Interviewer: Which surface of the target does the binder cover?

Designer: A mostly helical patch on a nucleotidyltransferase domain-containing protein from Xanthomonadaceae, where charged side chains sit beside nonpolar ones. The binder is a nanobody. Every structure and every gain or loss in binding here is computed, with no measurement to confirm it.

Interviewer: The target sequence is: MALQIERFRPGIAELCRKYRVSRLDLFGSSVGDDFDLRRSDLDFLVDFVDTGPEGAADRYFGLQESLQGLMGRPVDLVVRRAIHNPYFLDSAERQHLNLYAA

The starting nanobody is: QVQLQESGGGLVQAGGSLRLSCTTSGLDDDILSLSWFRQAPGEEREFVGAIWGLTGSTDYADSVKGRFTISRDNAKNTFYLQMNSLKTEDTAVYYCAAGRIGYVWSPENYDYWGQGTQVTVSS

This is the structural model for those sequences.
Amino acid sequence: MALQIERFRPGIAELCRKYRVSRLDLFGSSVGDDFDLRRSDLDFLVDFVDTGPEGAADRYFGLQESLQGLMGRPVDLVVRRAIHNPYFLDSAERQHLNLYAA
Amino acid sequence: QVQLQESGGGLVQAGGSLRLSCTTSGLDDDILSLSWFRQAPGEEREFVGAIWGLTGSTDYADSVKGRFTISRDNAKNTFYLQMNSLKTEDTAVYYCAAGRIGYVWSPENYDYWGQGTQVTVSS
């Protein structure tokens, strides 16, 4: 049975407020016409409001752990600003679903 | 230490309304999911609805959507379940629960529970 992402949006918004996220997208194989969260690990692209090194690990791992709890499955969290491979970024941007924007 | 206490349960006729309260204490910054569950005799605890602490967003079980409303009064450290258009099928012990943000529809998400309050809906 496919999970409906809309049911998770309120919890995602709560986490994005808690961890000061400016944008969160679902990308890669998790995105498609028949959205089924049970079929694969979830891949998220994230932009944080705070970009400095202070507290960065707490923001990243705190958000990742909390998203795993919310979604009930493993989560890969990729910081958009850390992507240096333009082909990877282009691919991720083509298959994405925006879940939160501040 | 986190503590939750329900109040407001009782006997009500079908079609009537009832308001439950959950008074909370000791909630820290990580306790952001507040919910109501219910349990009828011989049944498992069933999700009724939830409210998120920072955004105030809510979600409800399909069986109560449109009839039940959750709200929060932060000044009183209390959140509420307003139950309208009650049906005999709503008869249950109602529990409030608190936990970190997680899979809010499952009782396993919640570390803290109240003692429960009985709601009985008569025909």

Numbering runs sequentially along each chain, with no antibody scheme. How do they meet?

Designer: The binder's CDR2 loop lies along the target's Pro10 to Lys18, hydrogen bonding to Glu14. CDR3 covers the target's Arg7, Phe8 and Leu15. The binder's Asp30 and Asp59 form salt bridges with Lys18 and Arg7, respectively.

Interviewer: In CDR2, Leu54 and Thr55 both hydrogen bond to the target's Glu14. Leu54 also lies against Arg17 and Lys18, and Thr55 against Ala13. Would Leu54Ile + Thr55Arg change binding?

Designer: Yes, it is predicted to be far weaker, with no reliable pose. Arginine may be too long for threonine's niche, but the paired replacements leave the cause open.

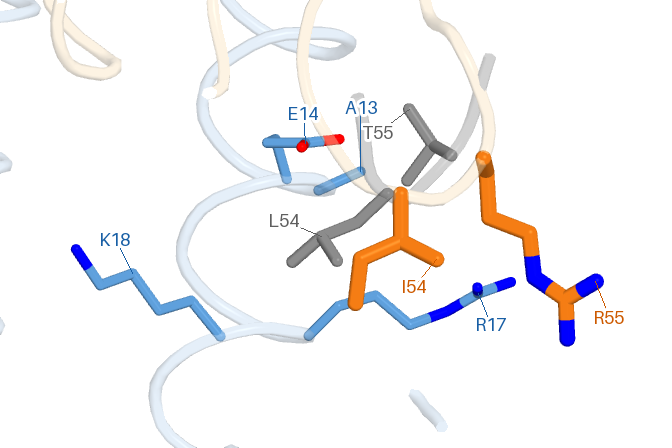
Leu54Ile + Thr55Arg overlaid on the earlier pose near the target's Ala13, Glu14, Arg17 and Lys18, with old side chains gray, new ones orange and target residues blue. Each close-up shows one of several predicted models, with close polar atoms joined by dashes; some don't hold up in repeat predictions, and the text doesn't count them.

Interviewer: Leu32 in CDR1 grazes the target's Glu14 and Lys18, and Ser57 in CDR2 grazes Pro10. Does Leu32Ile + Ser57Pro compromise recognition?

Designer: Yes, severely, in the prediction. The binder finds no settled position. Such light contacts explain little, though proline could distort CDR2.

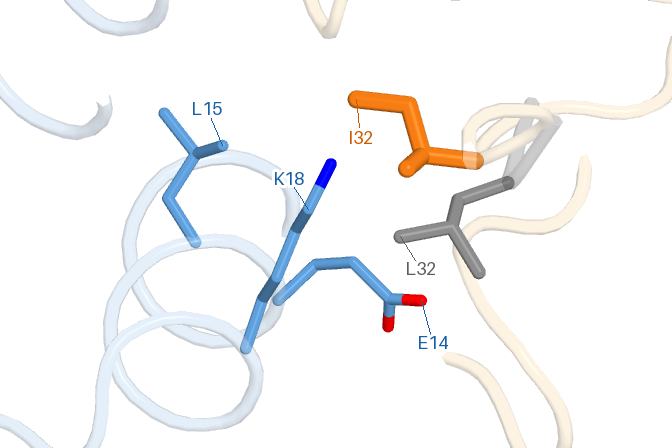
Leu32Ile overlaid on the earlier pose beside the target's Glu14, Leu15 and Lys18.

Interviewer: Leu54Asn + Trp105Ile changes the leucine beside Glu14 and a CDR3 tryptophan resting on the target's Arg7 and Phe8. Good idea or bad?

Designer: Bad; predicted binding drops, and the pose is uncertain. Both replacements remove nonpolar surface, so either could be responsible.

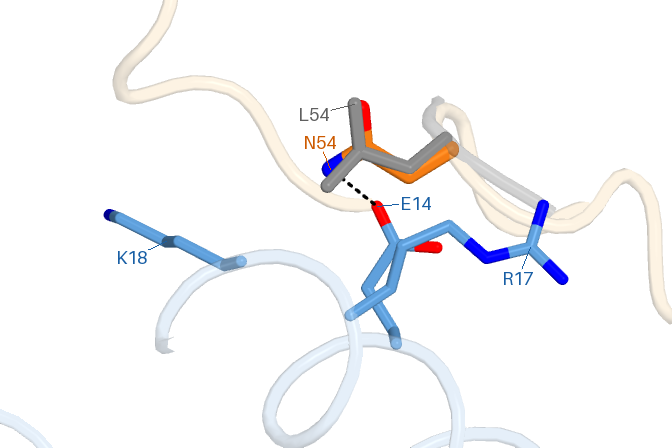
Leu54Asn beside the target's Glu14, Arg17 and Lys18.

Interviewer: Asp29 in CDR1 has no lasting contact, while Trp52 in CDR2 covers the target's Pro10, Gly11 and Glu14. Is Asp29Gln + Trp52Met bad news?

Designer: Yes, modelled binding weakens, without a dependable pose. Glycine leaves the helix face open to a flat ring, which methionine may replace poorly, though Gln29 could contribute.

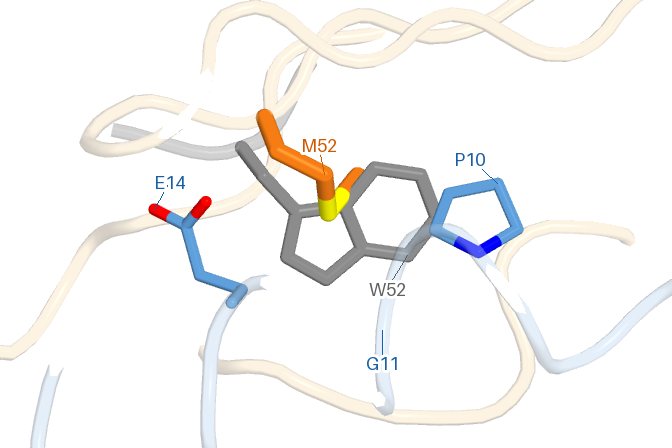
Trp52Met beside the target's Pro10, Gly11 and Glu14.

Interviewer: Would Thr55Glu alone, changing the residue that hydrogen bonds to Glu14, bind any differently?

Designer: Yes, far more weakly by prediction, and no convincing complex forms. It probably trades a hydrogen-bond donor for a longer, negative side chain beside the target's own carboxylate.

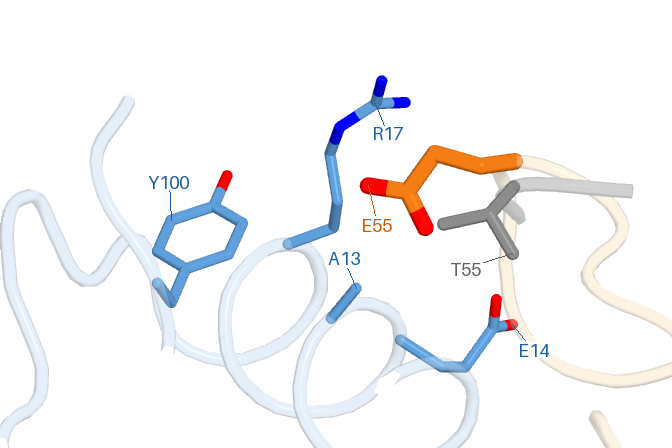
Thr55Glu overlaid on the earlier pose near the target's Ala13, Glu14 and Arg17.

Interviewer: Does Leu32Asn + Asp59Gly compromise recognition? Leu32 sits at the rim, and Asp59 in CDR2 pairs with the target's Arg7.

Designer: Yes, the computed loss is large and the placement unreliable. Glycine cannot make that salt bridge, a plausible cause that isn't separated from Asn32.

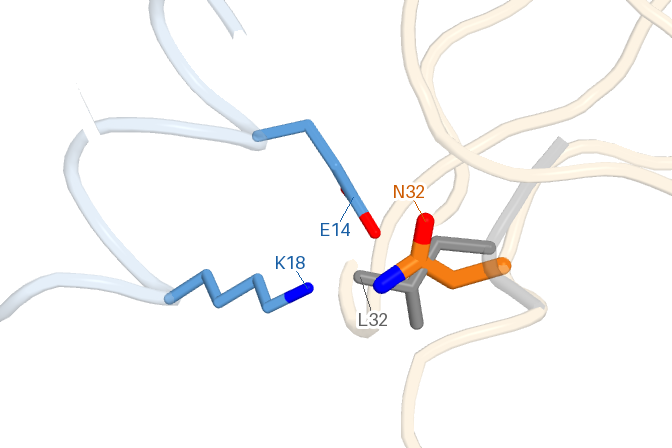
Leu32Asn overlaid on the earlier pose beside the target's Glu14 and Lys18.

Interviewer: Leu32Lys + Ile101Tyr changes that rim leucine and a CDR3 residue lying against the target's Glu14 and Leu15. Good idea or bad?

Designer: Bad; expected affinity falls sharply, with no trustworthy pose. Lysine might repel the target's Lys18, or tyrosine might crowd the helix.

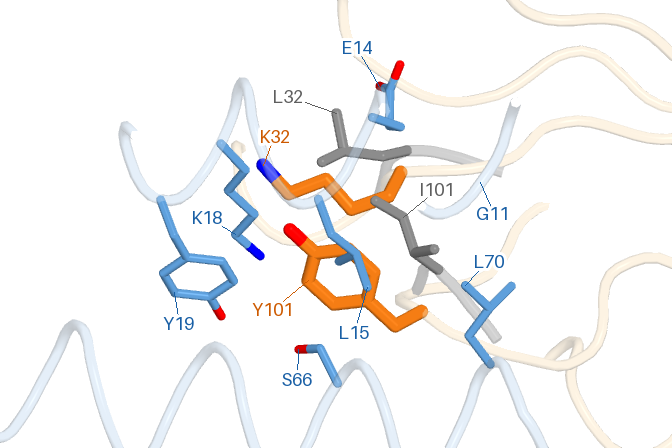
Leu32Lys + Ile101Tyr overlaid on the earlier pose near the target's Glu14, Leu15, Lys18 and Tyr19.

Interviewer: Ser57 skims the target's Pro10, and Asp59 holds Arg7. Is Ser57Tyr + Asp59Trp bad news?

Designer: Yes, predicted binding is weaker and the pose unresolved. Again, Arg7 is denied its acidic partner, which may matter more than the added rings.

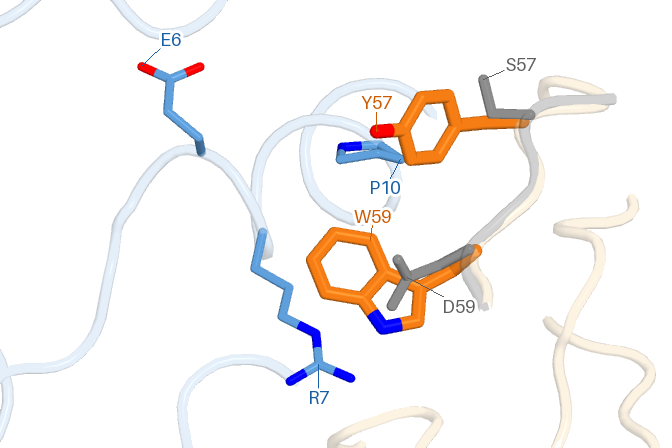
Ser57Tyr + Asp59Trp overlaid on the earlier pose near the target's Glu6, Arg7 and Pro10.

Interviewer: The start remains the running best. Would Ser57Leu, at that faint contact with Pro10, bind differently?

Designer: Yes, more strongly in the model, so it becomes the running best. Leu57 now packs against the target's Pro10, probably burying a nonpolar ring that serine is too small to cover well.

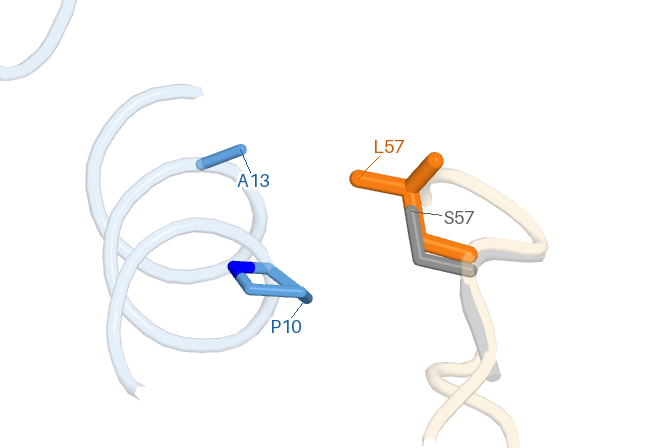
Ser57Leu beside the target's Pro10 and Ala13.

Interviewer: Gly53 in CDR2 bonds through its backbone to the target's Glu14, and Tyr103 in CDR3 leans on Phe8. Does Gly53Leu + Tyr103Arg compromise recognition?

Designer: No, predicted recognition improves, and both are carried forward. Leu53 keeps the backbone bond. Arg103 touches the target's Phe8 and Leu70 and hydrogen bonds to the backbone of Leu70 and Met71. Exposed carbonyls at a helix end suit arginine, although its share of the gain isn't isolated.

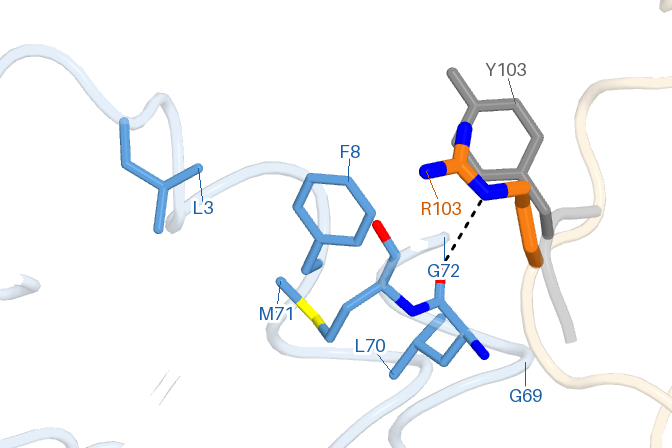
Tyr103Arg beside the target's Phe8, Leu70 and Met71.

Interviewer: Thr55 still touches the target's Ala13 and bonds to Glu14. Thr55Ser: good idea or bad?

Designer: Bad; computed binding drops. Serine keeps the hydrogen bonds but loses the packing on Ala13 and Glu14, and the binder's Leu54 loses a backbone bond to Arg17. Threonine's methyl group seems to matter alongside its hydroxyl.

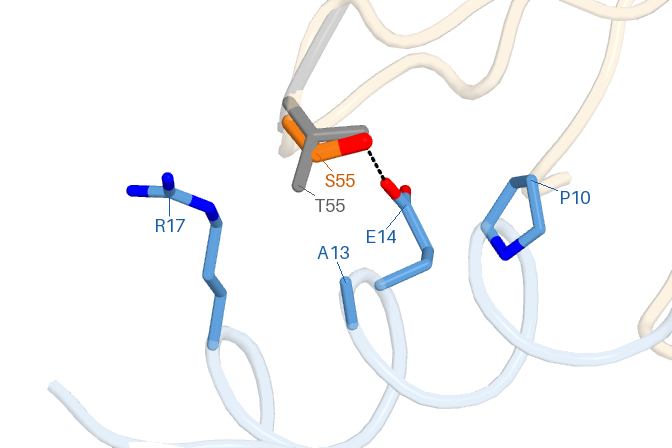
Thr55Ser beside the target's Ala13, Glu14 and Arg17.

Interviewer: Leu32 now rests on the target's Leu15, and Trp52 still spans Pro10, Gly11 and Glu14. Is Leu32Tyr + Trp52Lys bad news?

Designer: Yes, very bad by prediction, leaving no credible pose. Lysine, like methionine, lacks the broad ring that presumably suits this face, but Tyr32 may also interfere.

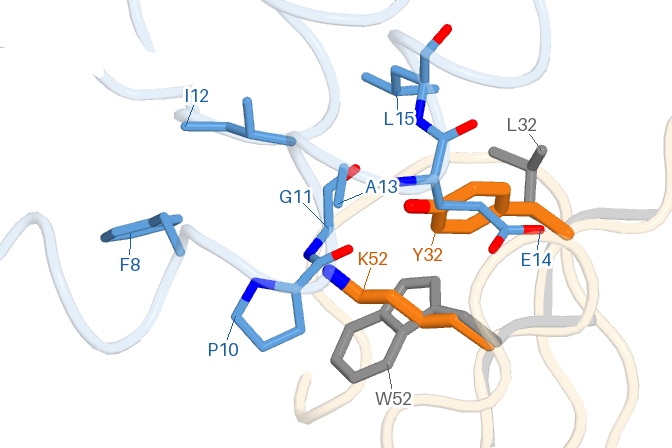
Leu32Tyr + Trp52Lys overlaid on the earlier pose near the target's Pro10, Gly11, Glu14 and Leu15.

Interviewer: In the running best, Ile101 touches the target's Gly69, and Trp105 covers Arg7 and Phe8. Would Ile101Tyr + Trp105Phe bind differently?

Designer: Yes, more weakly in the calculation. Phe105 keeps both partners, while Tyr101 only brushes the target's Leu15, Tyr19 and Ser66. Some packing appears elsewhere, but the binder's Asp59 loses its salt bridge and Arg103 leaves Phe8. Either replacement might disturb the seating.

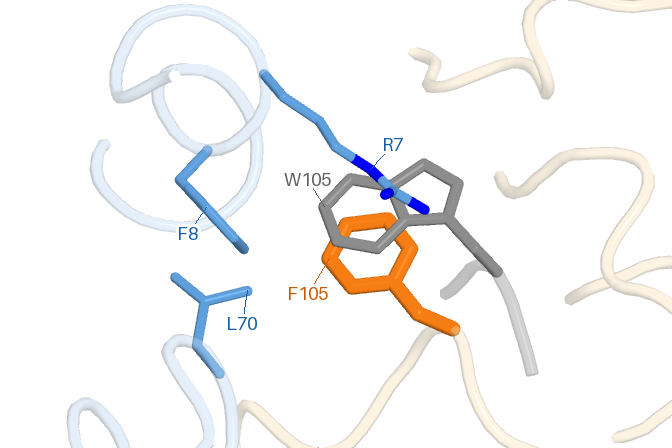
Trp105Phe beside the target's Arg7, Phe8 and Leu70.

Interviewer: Leu57 lies against the target's Pro10. Does Leu57Pro compromise recognition?

Designer: Yes, the predicted loss is large. Pro57 scarcely reaches Pro10, and the binder's Asp59 stops packing on Arg7. Proline's short reach and rigid backbone probably both hurt, which fits the earlier variant containing it.

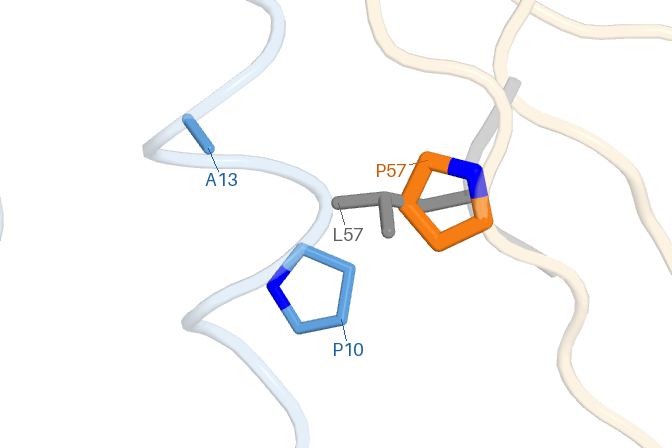
Leu57Pro beside the target's Pro10 and Ala13.

Interviewer: And Leu57Tyr, at the same Pro10 contact: good idea or bad?

Designer: Neither, really. Modelled binding holds steady, and leucine stays. Tyrosine covers the target's Pro10 and Ala13, while the binder's Arg103 loses Phe8. A ring apparently serves too, which points toward Asp59Trp as the trouble in the earlier pairing.

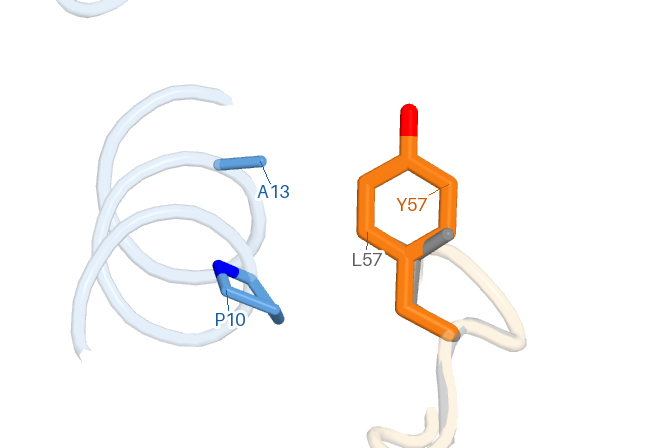
Leu57Tyr beside the target's Pro10 and Ala13.

Interviewer: Is Leu57Ser, restoring the original residue opposite Pro10, bad news?

Designer: Yes, expected binding weakens. Serine still contacts Pro10, and the binder's Ile101 gains the target's Ser66, so contacts alone don't explain it. Leucine and tyrosine probably bury more surface.

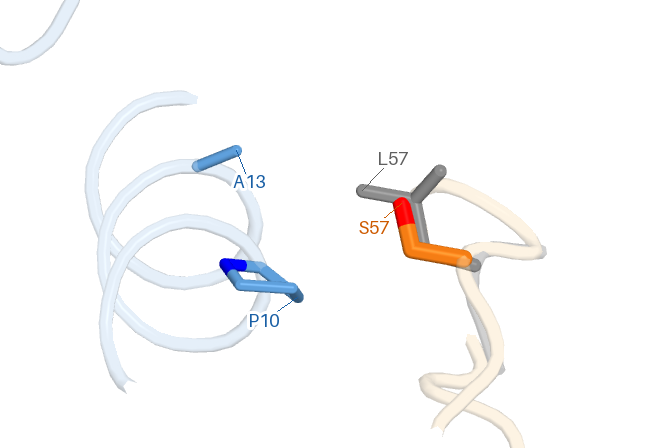
Leu57Ser beside the target's Pro10 and Ala13.

Interviewer: Leu54 bonds through its backbone to the target's Glu14 and Arg17 and packs on both and Lys18. Gly102 in CDR3 just grazes Leu70. Would Leu54Ile + Gly102Ala bind differently?

Designer: Yes, more strongly by prediction, making it the running best. Ile54 keeps the packing and the Glu14 bond, but not the Arg17 bond. Ala102 nestles against the target's Gly11, Leu15 and Leu70. The binder's framework Tyr60 gains a backbone bond to Arg7, while Arg103 loses Phe8 and Met71. Alanine plausibly fills a small nonpolar hollow, though neither replacement is isolated. With Ile54 tolerated here, Thr55Arg looks the likelier problem in the first variant.

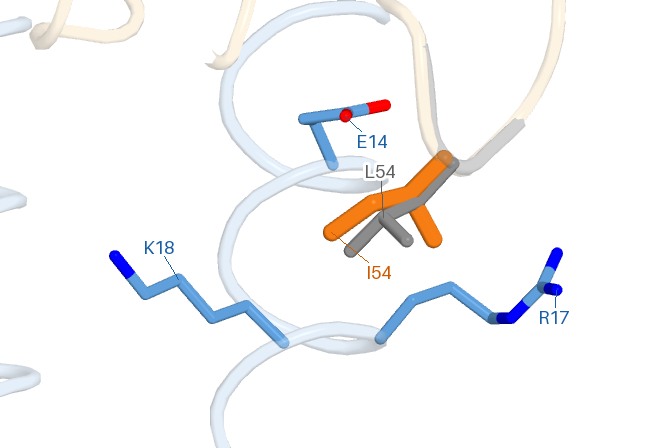
Leu54Ile beside the target's Glu14, Arg17 and Lys18.

Interviewer: Arg103 packs on the target's Leu70 and bonds to its backbone. Does Arg103Asp compromise recognition?

Designer: Yes, predicted binding falls. Aspartate still touches Leu70 but loses the hydrogen bond, and the binder's Tyr60 loses its bond to Arg7. A carboxylate cannot donate to a carbonyl, and probably suits the partly negative helix end poorly.

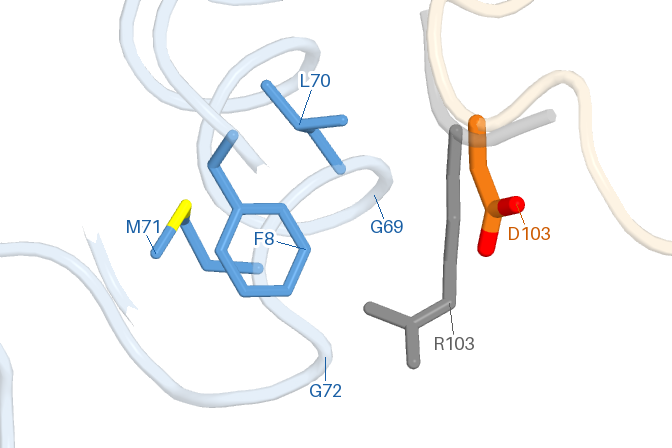
Arg103Asp beside the target's Gly69, Leu70 and Met71.

Interviewer: Leu53 has its backbone bond to the target's Glu14, and Trp105 spans Arg7, Phe8 and Leu70. Leu53Met + Trp105His: good idea or bad?

Designer: Bad; computed binding drops steeply. The binder shifts, and neither new residue holds a contact. Its Thr55 stops packing on Glu14, and Asp59 and Tyr60 lose their bonds to Arg7. Histidine may be too small and polar for this patch, though Met53 could share the blame.

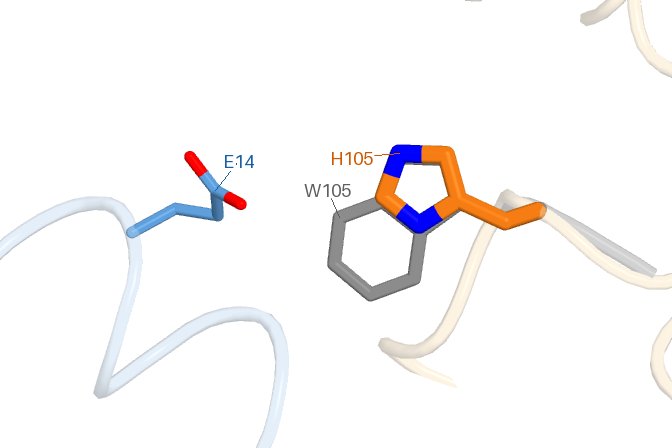
Trp105His near the target's Glu14, with the old binder laid onto the new pose.

Interviewer: Which design comes out best overall?

Designer: The one carrying Gly53Leu + Leu54Ile + Ser57Leu + Gly102Ala + Tyr103Arg. It is predicted to bind far better than the start, with a confidently modelled interface.

Its sequence is: QVQLQESGGGLVQAGGSLRLSCTTSGLDDDILSLSWFRQAPGEEREFVGAIWLITGLTDYADSVKGRFTISRDNAKNTFYLQMNSLKTEDTAVYYCAAGRIARVWSPENYDYWGQGTQVTVSS

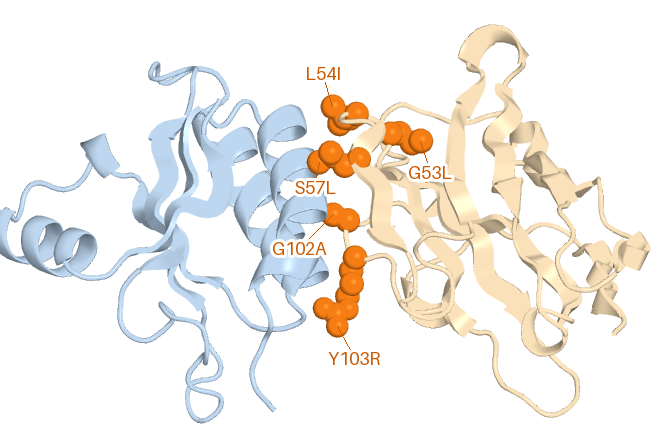
The final complex, with the target pale blue, the binder pale orange and side chains that differ from the start as orange spheres.

Interviewer: What does this target want from a binder?

Designer: The predictions favor a CDR2 that holds the target's Glu14 through the backbone of binder residues 53 to 55, with threonine at 55 and a branched nonpolar residue at 54. They favor leucine or tyrosine at 57 over Pro10, and the best design keeps Asp30 and Asp59 opposite Lys18 and Arg7.

It also has tryptophans at 52, over Pro10 and Gly11, and at 105, over Arg7, Phe8 and Leu70. Alanine at 102 fits between Gly11, Leu15 and Leu70, and arginine at 103 reaches Leu70's backbone. Support for those choices comes mostly from paired replacements.

The predictions most clearly discourage glutamate or serine at 55, proline or serine at 57, and aspartate at 103. Replacing Leu32, Trp52, Asp59, Ile101 or Trp105 also looks risky, although none is changed alone.